A binder for this putative PAS/PAC sensor protein faced a surface of mixed chemistry, with nonpolar side chains lying among charged residues and exposed loop backbone. Covering nonpolar groups is generally favorable, but any polar group stripped of its water needs a new partner.

The target sequence was: MADLDSEKVTIDQLRGTALPFLRADQEGIVVEINEAFQQVYGWLPDDILGRSLGLILPTFFKDAHHLGFSRFRITEGVGSEVLNHPLKLKTVCKDLREVESEHFIVAEREGSTWSFAATLTPLE

The starting binder, a nanobody (VHH), was: QVQLQESGGGLVQAGGSLRLSCTTSGFTSSIRQFSWFRQAPGEEREFVGAISRSGAFTDYADSVKGRFTISRDNAKNTFYLQMNSLKTEDTAVYYCAAGDSALLRPERLHDYWGQGTQVTVSS

Predicted starting complex, target first:
């Protein structure tokens, strides 16, 4: 609530929700998930920490997502049209089912690098 | 057109209870969050609590946890705010709101708003 004068949602605000949550470094490597993410999508920490977040994306979107990361780093945030608003995307579960989901993605600068986080919620 | 209408506001003594209702009408198939906000005089509007369309996710401001409960009645297109153990600092205009996001707290993700209903808690 203290950030009502900005339209941006912080990583800490997303982490503080009860929603499925994931955080990745600027190379797209998963560094944090919560229990809700594990329960809803089936990924355990041993399955996904240290791995590419491409594991949870359909193959077609993996190329577009990778290009978005590269462009974001080069242009220092031009990919902001992807951030800070709901996106309707499929999320790939550990058992390979694809679940229509809302992804809400934010990014924050941490020193000389970027950190990314998202909530992921089944639409149905 | 989605429209929201609050009801149930009024005057209540501290320690008492009050139940607010929000009736939704129009095309509600895209709504995925149902929330309550409040605004006291001279203050910014603040999040009170919310529930997802499925009911699987709820969230409450710390100041109301354990005292307020949100619920939905899909058959009546209505969601509720049950307020128990009311305090004078709960005095505010209460707004119901709705939007197409599972992320419940951000005010800007709520596309539809009611007109507000006054709740006054007297000591």
């Amino acid at each position: 609530m203290a950030d009502l004068d900005s339209e941006k949602v912080t990583i800490d605000q997303l982490r503080g929700t009860a929603l499925p949550f994931l955080r990745a470094d600027q190379e797209g490597i998963v560094v944090e998930i919560n229990e809700a993410f594990q329960q809803v999508y089936g990924w355990l920490p041993d399955d996904i920490l240290g791995r590419s977040l491409g594991l949870i994306l359909p193959t077609f979107f993996k190329d577009a997502h990778h290009l978005g990361f590269s462009r974001f780093r080069i242009t220092e945030g031009v990919g902001s049209e992807v951030l800070n608003h709901p996106l309707k995307l499929k999320t790939v579960c550990k058992d390979l089912r694809e679940v229509e989901s809302e992804h809400f993605i934010v990014a924050e600068r941490e020193g000389s690098t970027w950190s990314f986080a998202a909530t992921l919620t089944p639409l149905e | 057109q989605v429209q929201l209408q609050e009801s149930g506001g009024g005057l209540v003594q501290a320690g008492g209870s009050l139940r607010l209702s929000c009736t939704t009408s129009g095309f509600t198939s895209s709504i995925r969050q149902f929330s309550w906000f409040r605004q006291a005089p001279g203050e910014e509007r603040e999040f009170v609590g919310a529930i997802s369309r499925s009911g699987a996710f709820t969230d409450y401001a710390d100041s109301v946890k354990g005292r307020f409960t949100i619920s939905r009645d899909n058959a009546k297109n209505t969601f509720y705010l049950q307020m128990n153990s009311l305090k004078t600092e709960d005095t505010a205009v209460y707004y119901c709101a709705a939007g197409d996001s599972a992320l419940l707290r951000p005010e800007r993700l709520h596309d539809y708003w009611g007109q507000g209903t006054q709740v006054t808690v007297s000591s």

Residues are numbered sequentially along each chain, not by an antibody scheme. However plausible, the structures and binding effects described here were only predicted, never measured. Each step altered the current lead and was compared with it.

## Step 1: S101R

Ser101, in the binder's CDR3 loop, hydrogen-bonded to target Glu102. Predicted binding strength for the S101R variant was lower than for the starting design. No reliable bound arrangement emerged, so there were no new contacts to interpret, although arginine may have been too long to take over serine's role.

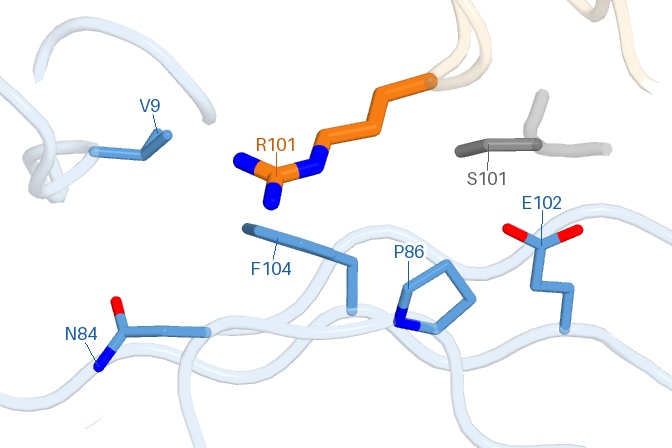
S101R near target Val9, Pro86, Glu102 and Phe104, with the old side chain gray, the new one orange and target residues blue. Here and below, any dashes link polar atoms that lie close in one sampled model; the text follows the consensus of the predictions, so the two can differ.

## Step 2: S101G

S101G removed the same serine side chain, the partner of target Glu102. This variant showed poorer predicted binding, and the starting design remained the lead. Its placement on the target was uncertain, but a missing hydroxyl and a more flexible loop were both plausible costs.

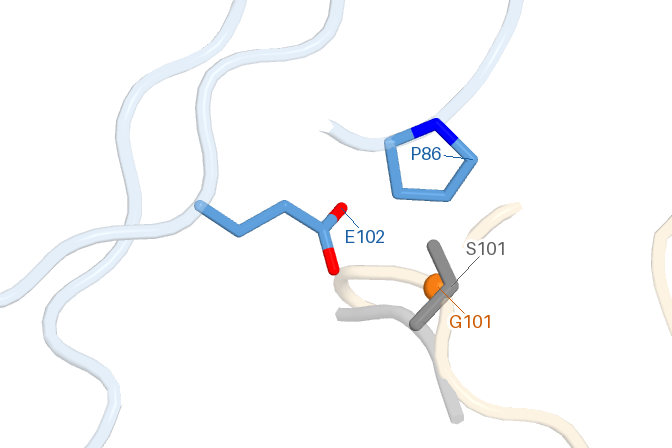
S101G laid onto the earlier design's pose, beside target Pro86 and Glu102.

## Step 3: S52I

Binder Ser52, in CDR2, made no lasting contact with the target. After S52I, predicted binding improved, and the variant became the current lead.

Ile52 rested against target Leu19 and Thr121, and the binder shifted. Its Phe57 gained contacts with target Ala36, Val40 and Pro122, while its Asp100 lost a salt bridge to target Lys88 and its Leu109 left target Pro86. The added nonpolar packing probably outweighed these losses.

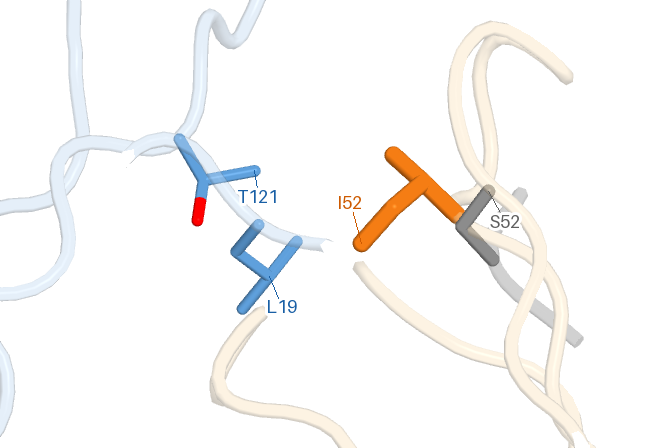
S52I with target Leu19 and Thr121.

## Step 4: F57Y+L109F

Binder Phe57, in CDR2, lay against target Leu19, Pro20, Ala36, Val40 and Pro122, while Leu109, in CDR3, touched target Phe104. Computed binding strength for F57Y+L109F was far lower than for the current lead. The variant could not be placed with confidence, and this step alone could not separate the effect of a new hydroxyl at 57 from that of a larger side chain at 109.

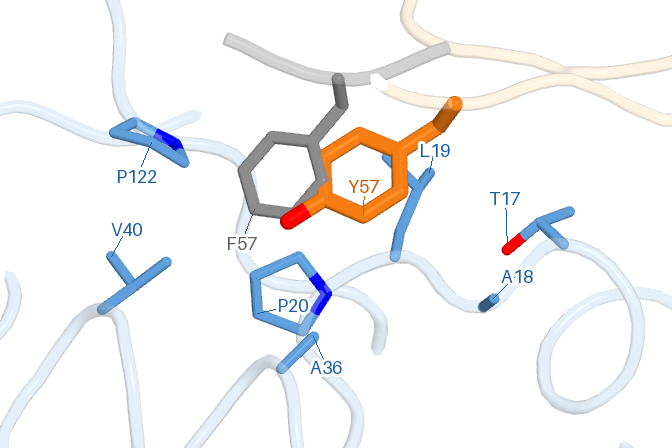
F57Y from the paired substitution, near target Leu19, Pro20, Ala36, Val40 and Pro122.

## Step 5: T58Y

Binder Thr58, in CDR2, only grazed target Ala18. The T58Y variant showed essentially unchanged predicted binding and was not carried forward. Tyrosine likewise just brushed Ala18, and neighboring binder Asp59 lost its contacts with target Thr17 and Ala18, including a backbone hydrogen bond. The larger ring apparently found no useful surface to cover.

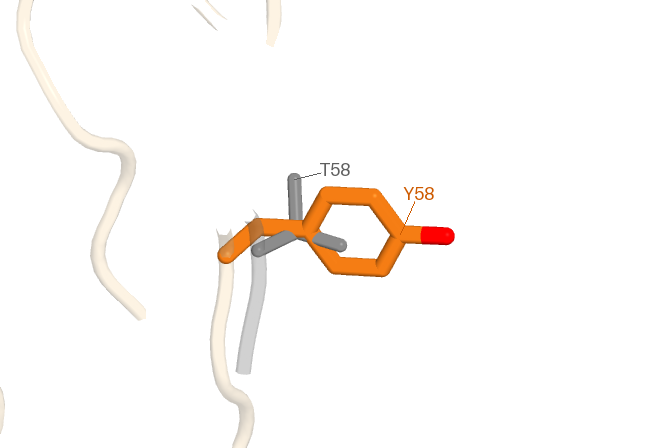
T58Y, with no target residue close enough to be drawn.

## Step 6: P106I

Binder Pro106, in CDR3, made only marginal contact with target Val9. Modelled binding improved after P106I, which joined S52I in the current lead.

Ile106 packed against Gln13 in a target helix. Binder Arg105 gained a hydrogen bond to the backbone of target Gly16, although binder Leu103 lost contact with Val9. Isoleucine's longer reach may have helped, as may releasing the backbone from proline's ring.

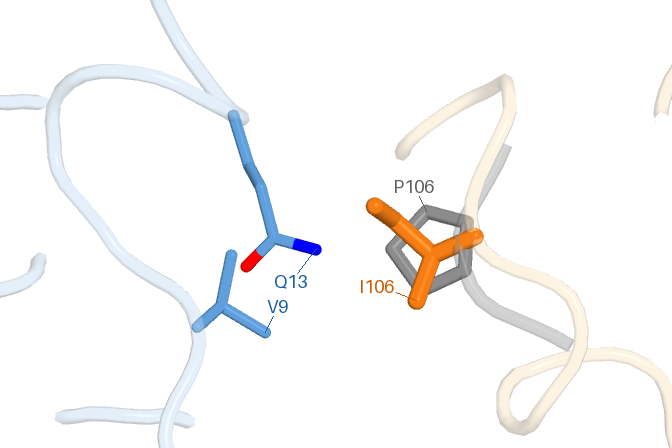
P106I with target Val9 and Gln13.

## Step 7: F57Y

Here F57Y was made alone, replacing a ring that touched target Leu19, Pro20, Val40 and Pro122. Predicted binding strength fell far below that of the current lead.

Tyr57 kept only Leu19 and Pro20. Binder Arg108 gained a hydrogen bond to the backbone of target Asn84, but losses included the salt bridge from binder Arg32 to target Glu102. The hydroxyl probably suited this nonpolar patch poorly, and F57Y could by itself have accounted for the result of step 4.

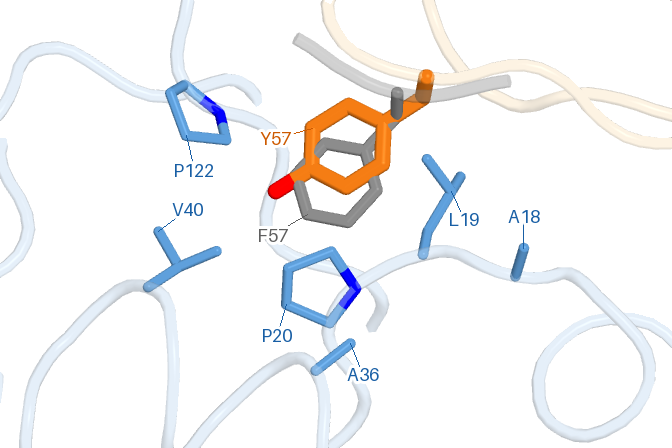
F57Y near target Leu19, Pro20, Val40 and Pro122.

## Step 8: D59F+A102H

Binder Asp59, in CDR2, touched target Thr17 and Ala18 and hydrogen-bonded to the latter's backbone. Ala102, in CDR3, sat against target Glu102 and Thr121, making a backbone hydrogen bond with the glutamate. The D59F+A102H variant showed much poorer predicted binding and yielded no dependable complex. Phenylalanine could not supply aspartate's hydrogen bond, and histidine may have crowded alanine's space, but neither effect was isolated.

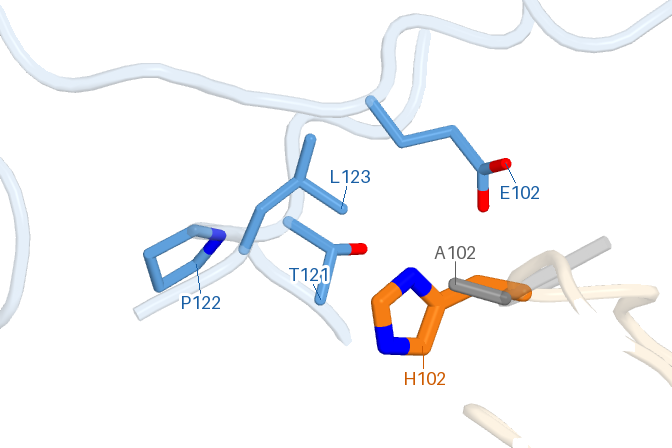
A102H near target Glu102, Thr121, Pro122 and Leu123.

## Step 9: A102R+L104M

This pair replaced binder Ala102, beside target Glu102 and Thr121, and binder Leu104, which touched target Leu19. Computed binding deteriorated sharply, and the bound geometry was unresolved. Both variants that enlarged Ala102 thus fared badly, suggesting limited room there, although each carried a second substitution.

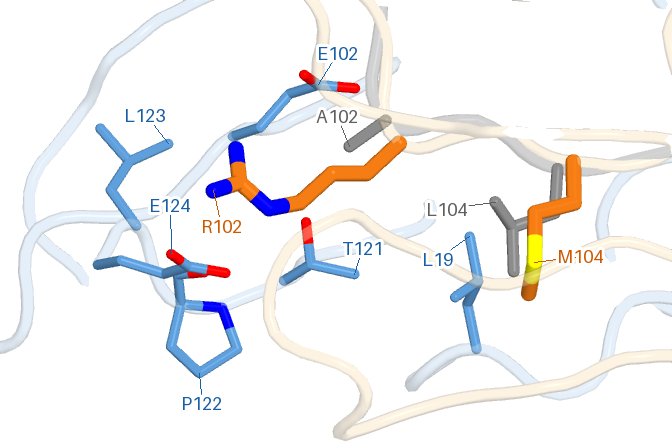
A102R+L104M near target Leu19, Glu102, Thr121 and Leu123.

## Step 10: S101V

In the current lead, binder Ser101 touched target Pro86 and hydrogen-bonded to target Glu102. Binding for the S101V variant was predicted to be far weaker. Valine contacted target Pro86 and Phe104 but lacked the hydrogen bond, and binder Arg32, Asp59 and Ala102 each lost a packing contact. Extra nonpolar surface seemingly could not compensate for depriving the glutamate of a partner.

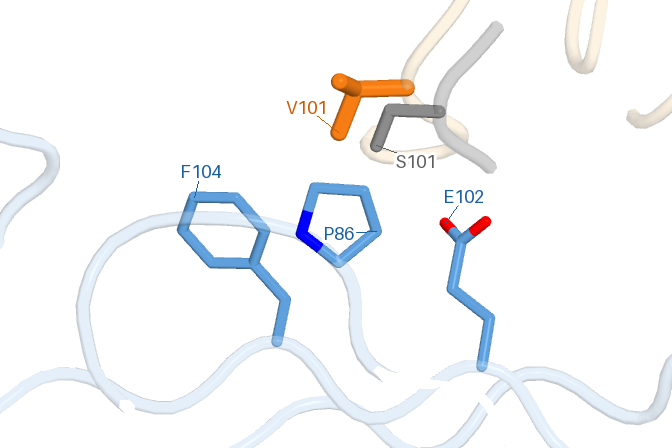
S101V with target Pro86, Glu102 and Phe104.

## Step 11: S101I

S101I placed a larger branched side chain where serine had met target Pro86 and Glu102. This variant showed far poorer modelled binding than the current lead. Like valine, isoleucine reached target Pro86 and Phe104 without bonding to Glu102. All four replacements for Ser101, whether small, nonpolar or charged, lacked its hydroxyl, the simplest shared explanation for their results.

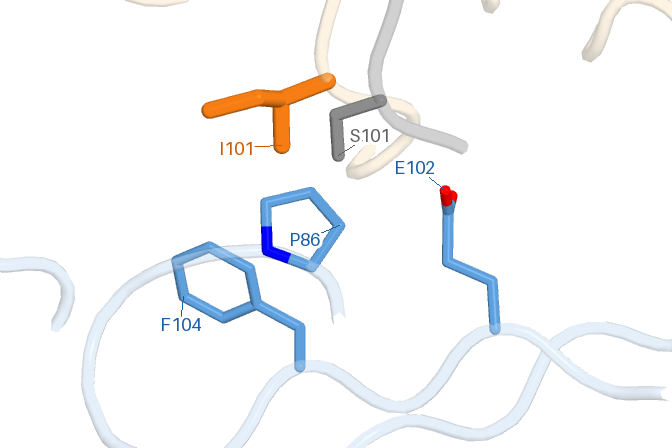
S101I with target Pro86, Glu102 and Phe104.

## Step 12: S54L

Binder Ser54, in CDR2, had no consistent partner on the target. After S54L, predicted binding deteriorated. Leucine found no partner either, so direct contacts did not explain the result. Elsewhere, binder Arg32 and Arg53 gained hydrogen bonds to the target backbone, but Arg32 lost its salt bridge and binder Ile52 left target Thr121, hinting at an indirect effect.

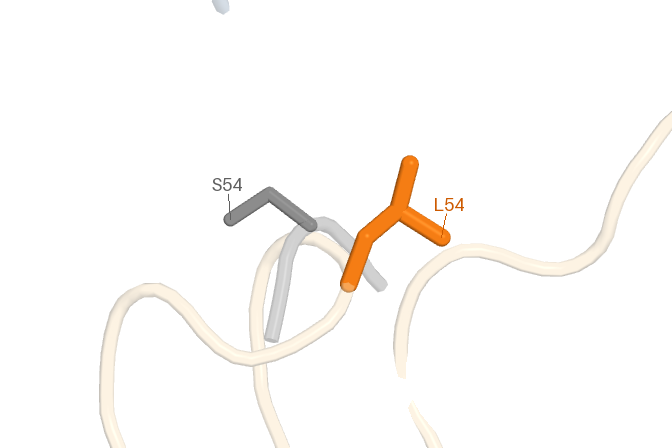
S54L, with the old binder laid onto the new pose and no target residue close enough to be drawn.

## Step 13: D100R+R105Q

In CDR3, binder Asp100 lightly brushed target Glu102, while Arg105 touched target Thr17 and hydrogen-bonded to the backbone of Gly16. Predicted binding strength for D100R+R105Q was higher than for the current lead, and both substitutions were carried forward.

Arg100 still only skimmed Glu102, Gln105 preserved both of arginine's contacts, and binder Leu103 regained target Val9. Replacing a negative charge with a positive one near Glu102 may have helped, but neither substitution was tested alone.

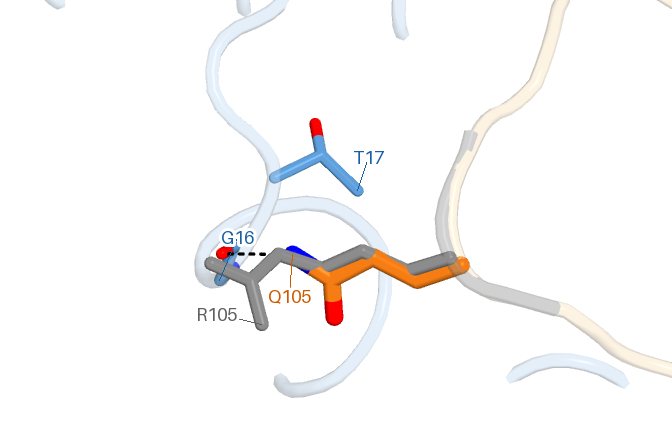
R105Q with target Gly16 and Thr17.

## Step 14: L103I

Binder Leu103, in CDR3, nestled among target Val9, Leu14, Phe104 and Thr119 and made a backbone hydrogen bond with Glu102. The L103I variant showed much poorer computed binding. Isoleucine kept three of those neighbors but lost Val9 and the hydrogen bond. Because the two residues are isomers, shape was the likely cause: isoleucine branches closer to the backbone.

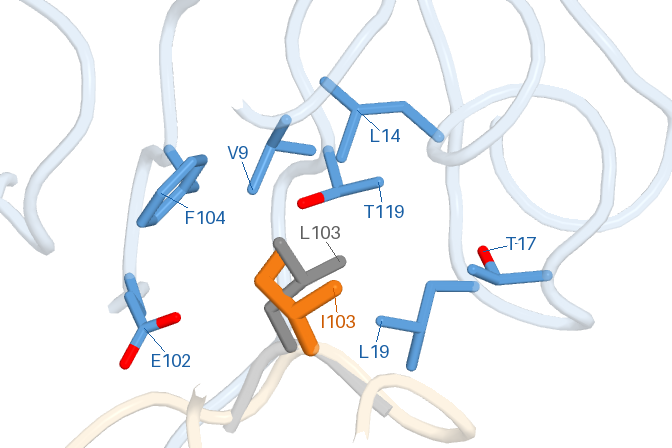
L103I among target Val9, Leu14, Glu102, Phe104 and Thr119.

## Step 15: R32T+L103K

Binder Arg32, in CDR1, formed a salt bridge with target Glu102 and touched Leu123, while binder Leu103 occupied the largely nonpolar site just described. After R32T+L103K, predicted binding deteriorated greatly, and no trustworthy pose was obtained. Removing the salt bridge, bringing a charge into that site, or both could have been responsible.

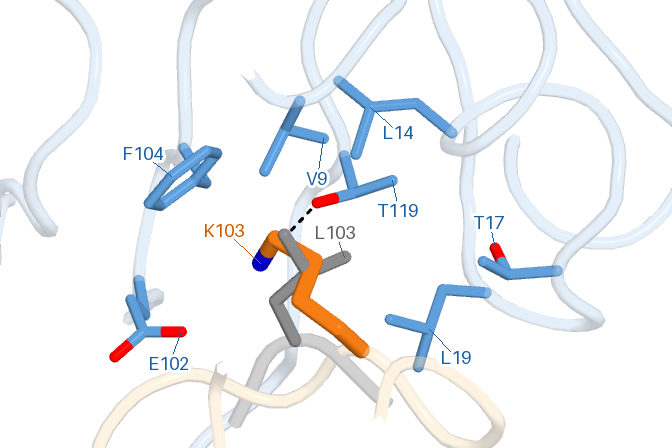
L103K near target Val9, Leu14, Glu102, Phe104 and Thr119.

## What the predictions favored

The highest-ranked design carried S52I+D100R+R105Q+P106I. It had a confidently modelled interface and was predicted to bind far better than the starting design.

Its sequence was: QVQLQESGGGLVQAGGSLRLSCTTSGFTSSIRQFSWFRQAPGEEREFVGAIIRSGAFTDYADSVKGRFTISRDNAKNTFYLQMNSLKTEDTAVYYCAAGRSALLQIERLHDYWGQGTQVTVSS

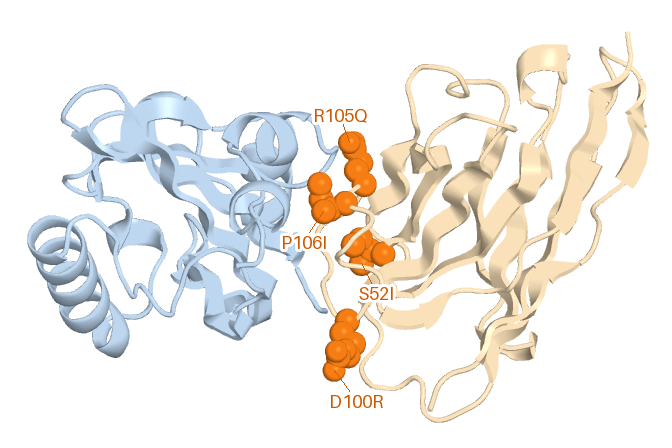
The whole final complex, with the target pale blue, the binder pale orange and side chains that differ from the start as orange spheres.

The predictions favored well-fitted nonpolar side chains in two areas. Binder Ile52 and Phe57 covered the patch around target Leu19, while Leu103, Ile106 and Leu109 covered the region spanning target Val9, Gln13, Leu14 and Phe104.

They also favored polar partners for target Glu102: a salt bridge from binder Arg32, the hydroxyl of Ser101, and backbone hydrogen bonds at positions 102 and 103. Binder Asp59 and Gln105 bonded to the target's loop backbone, with Arg100 and Gln105 supported only as a pair.

The binder changes to avoid were tyrosine at 57, leucine at 54, isoleucine at 103 and loss of the serine at 101. Less certainly, the predictions also argued against a bulky residue at 102 or a charge at 103.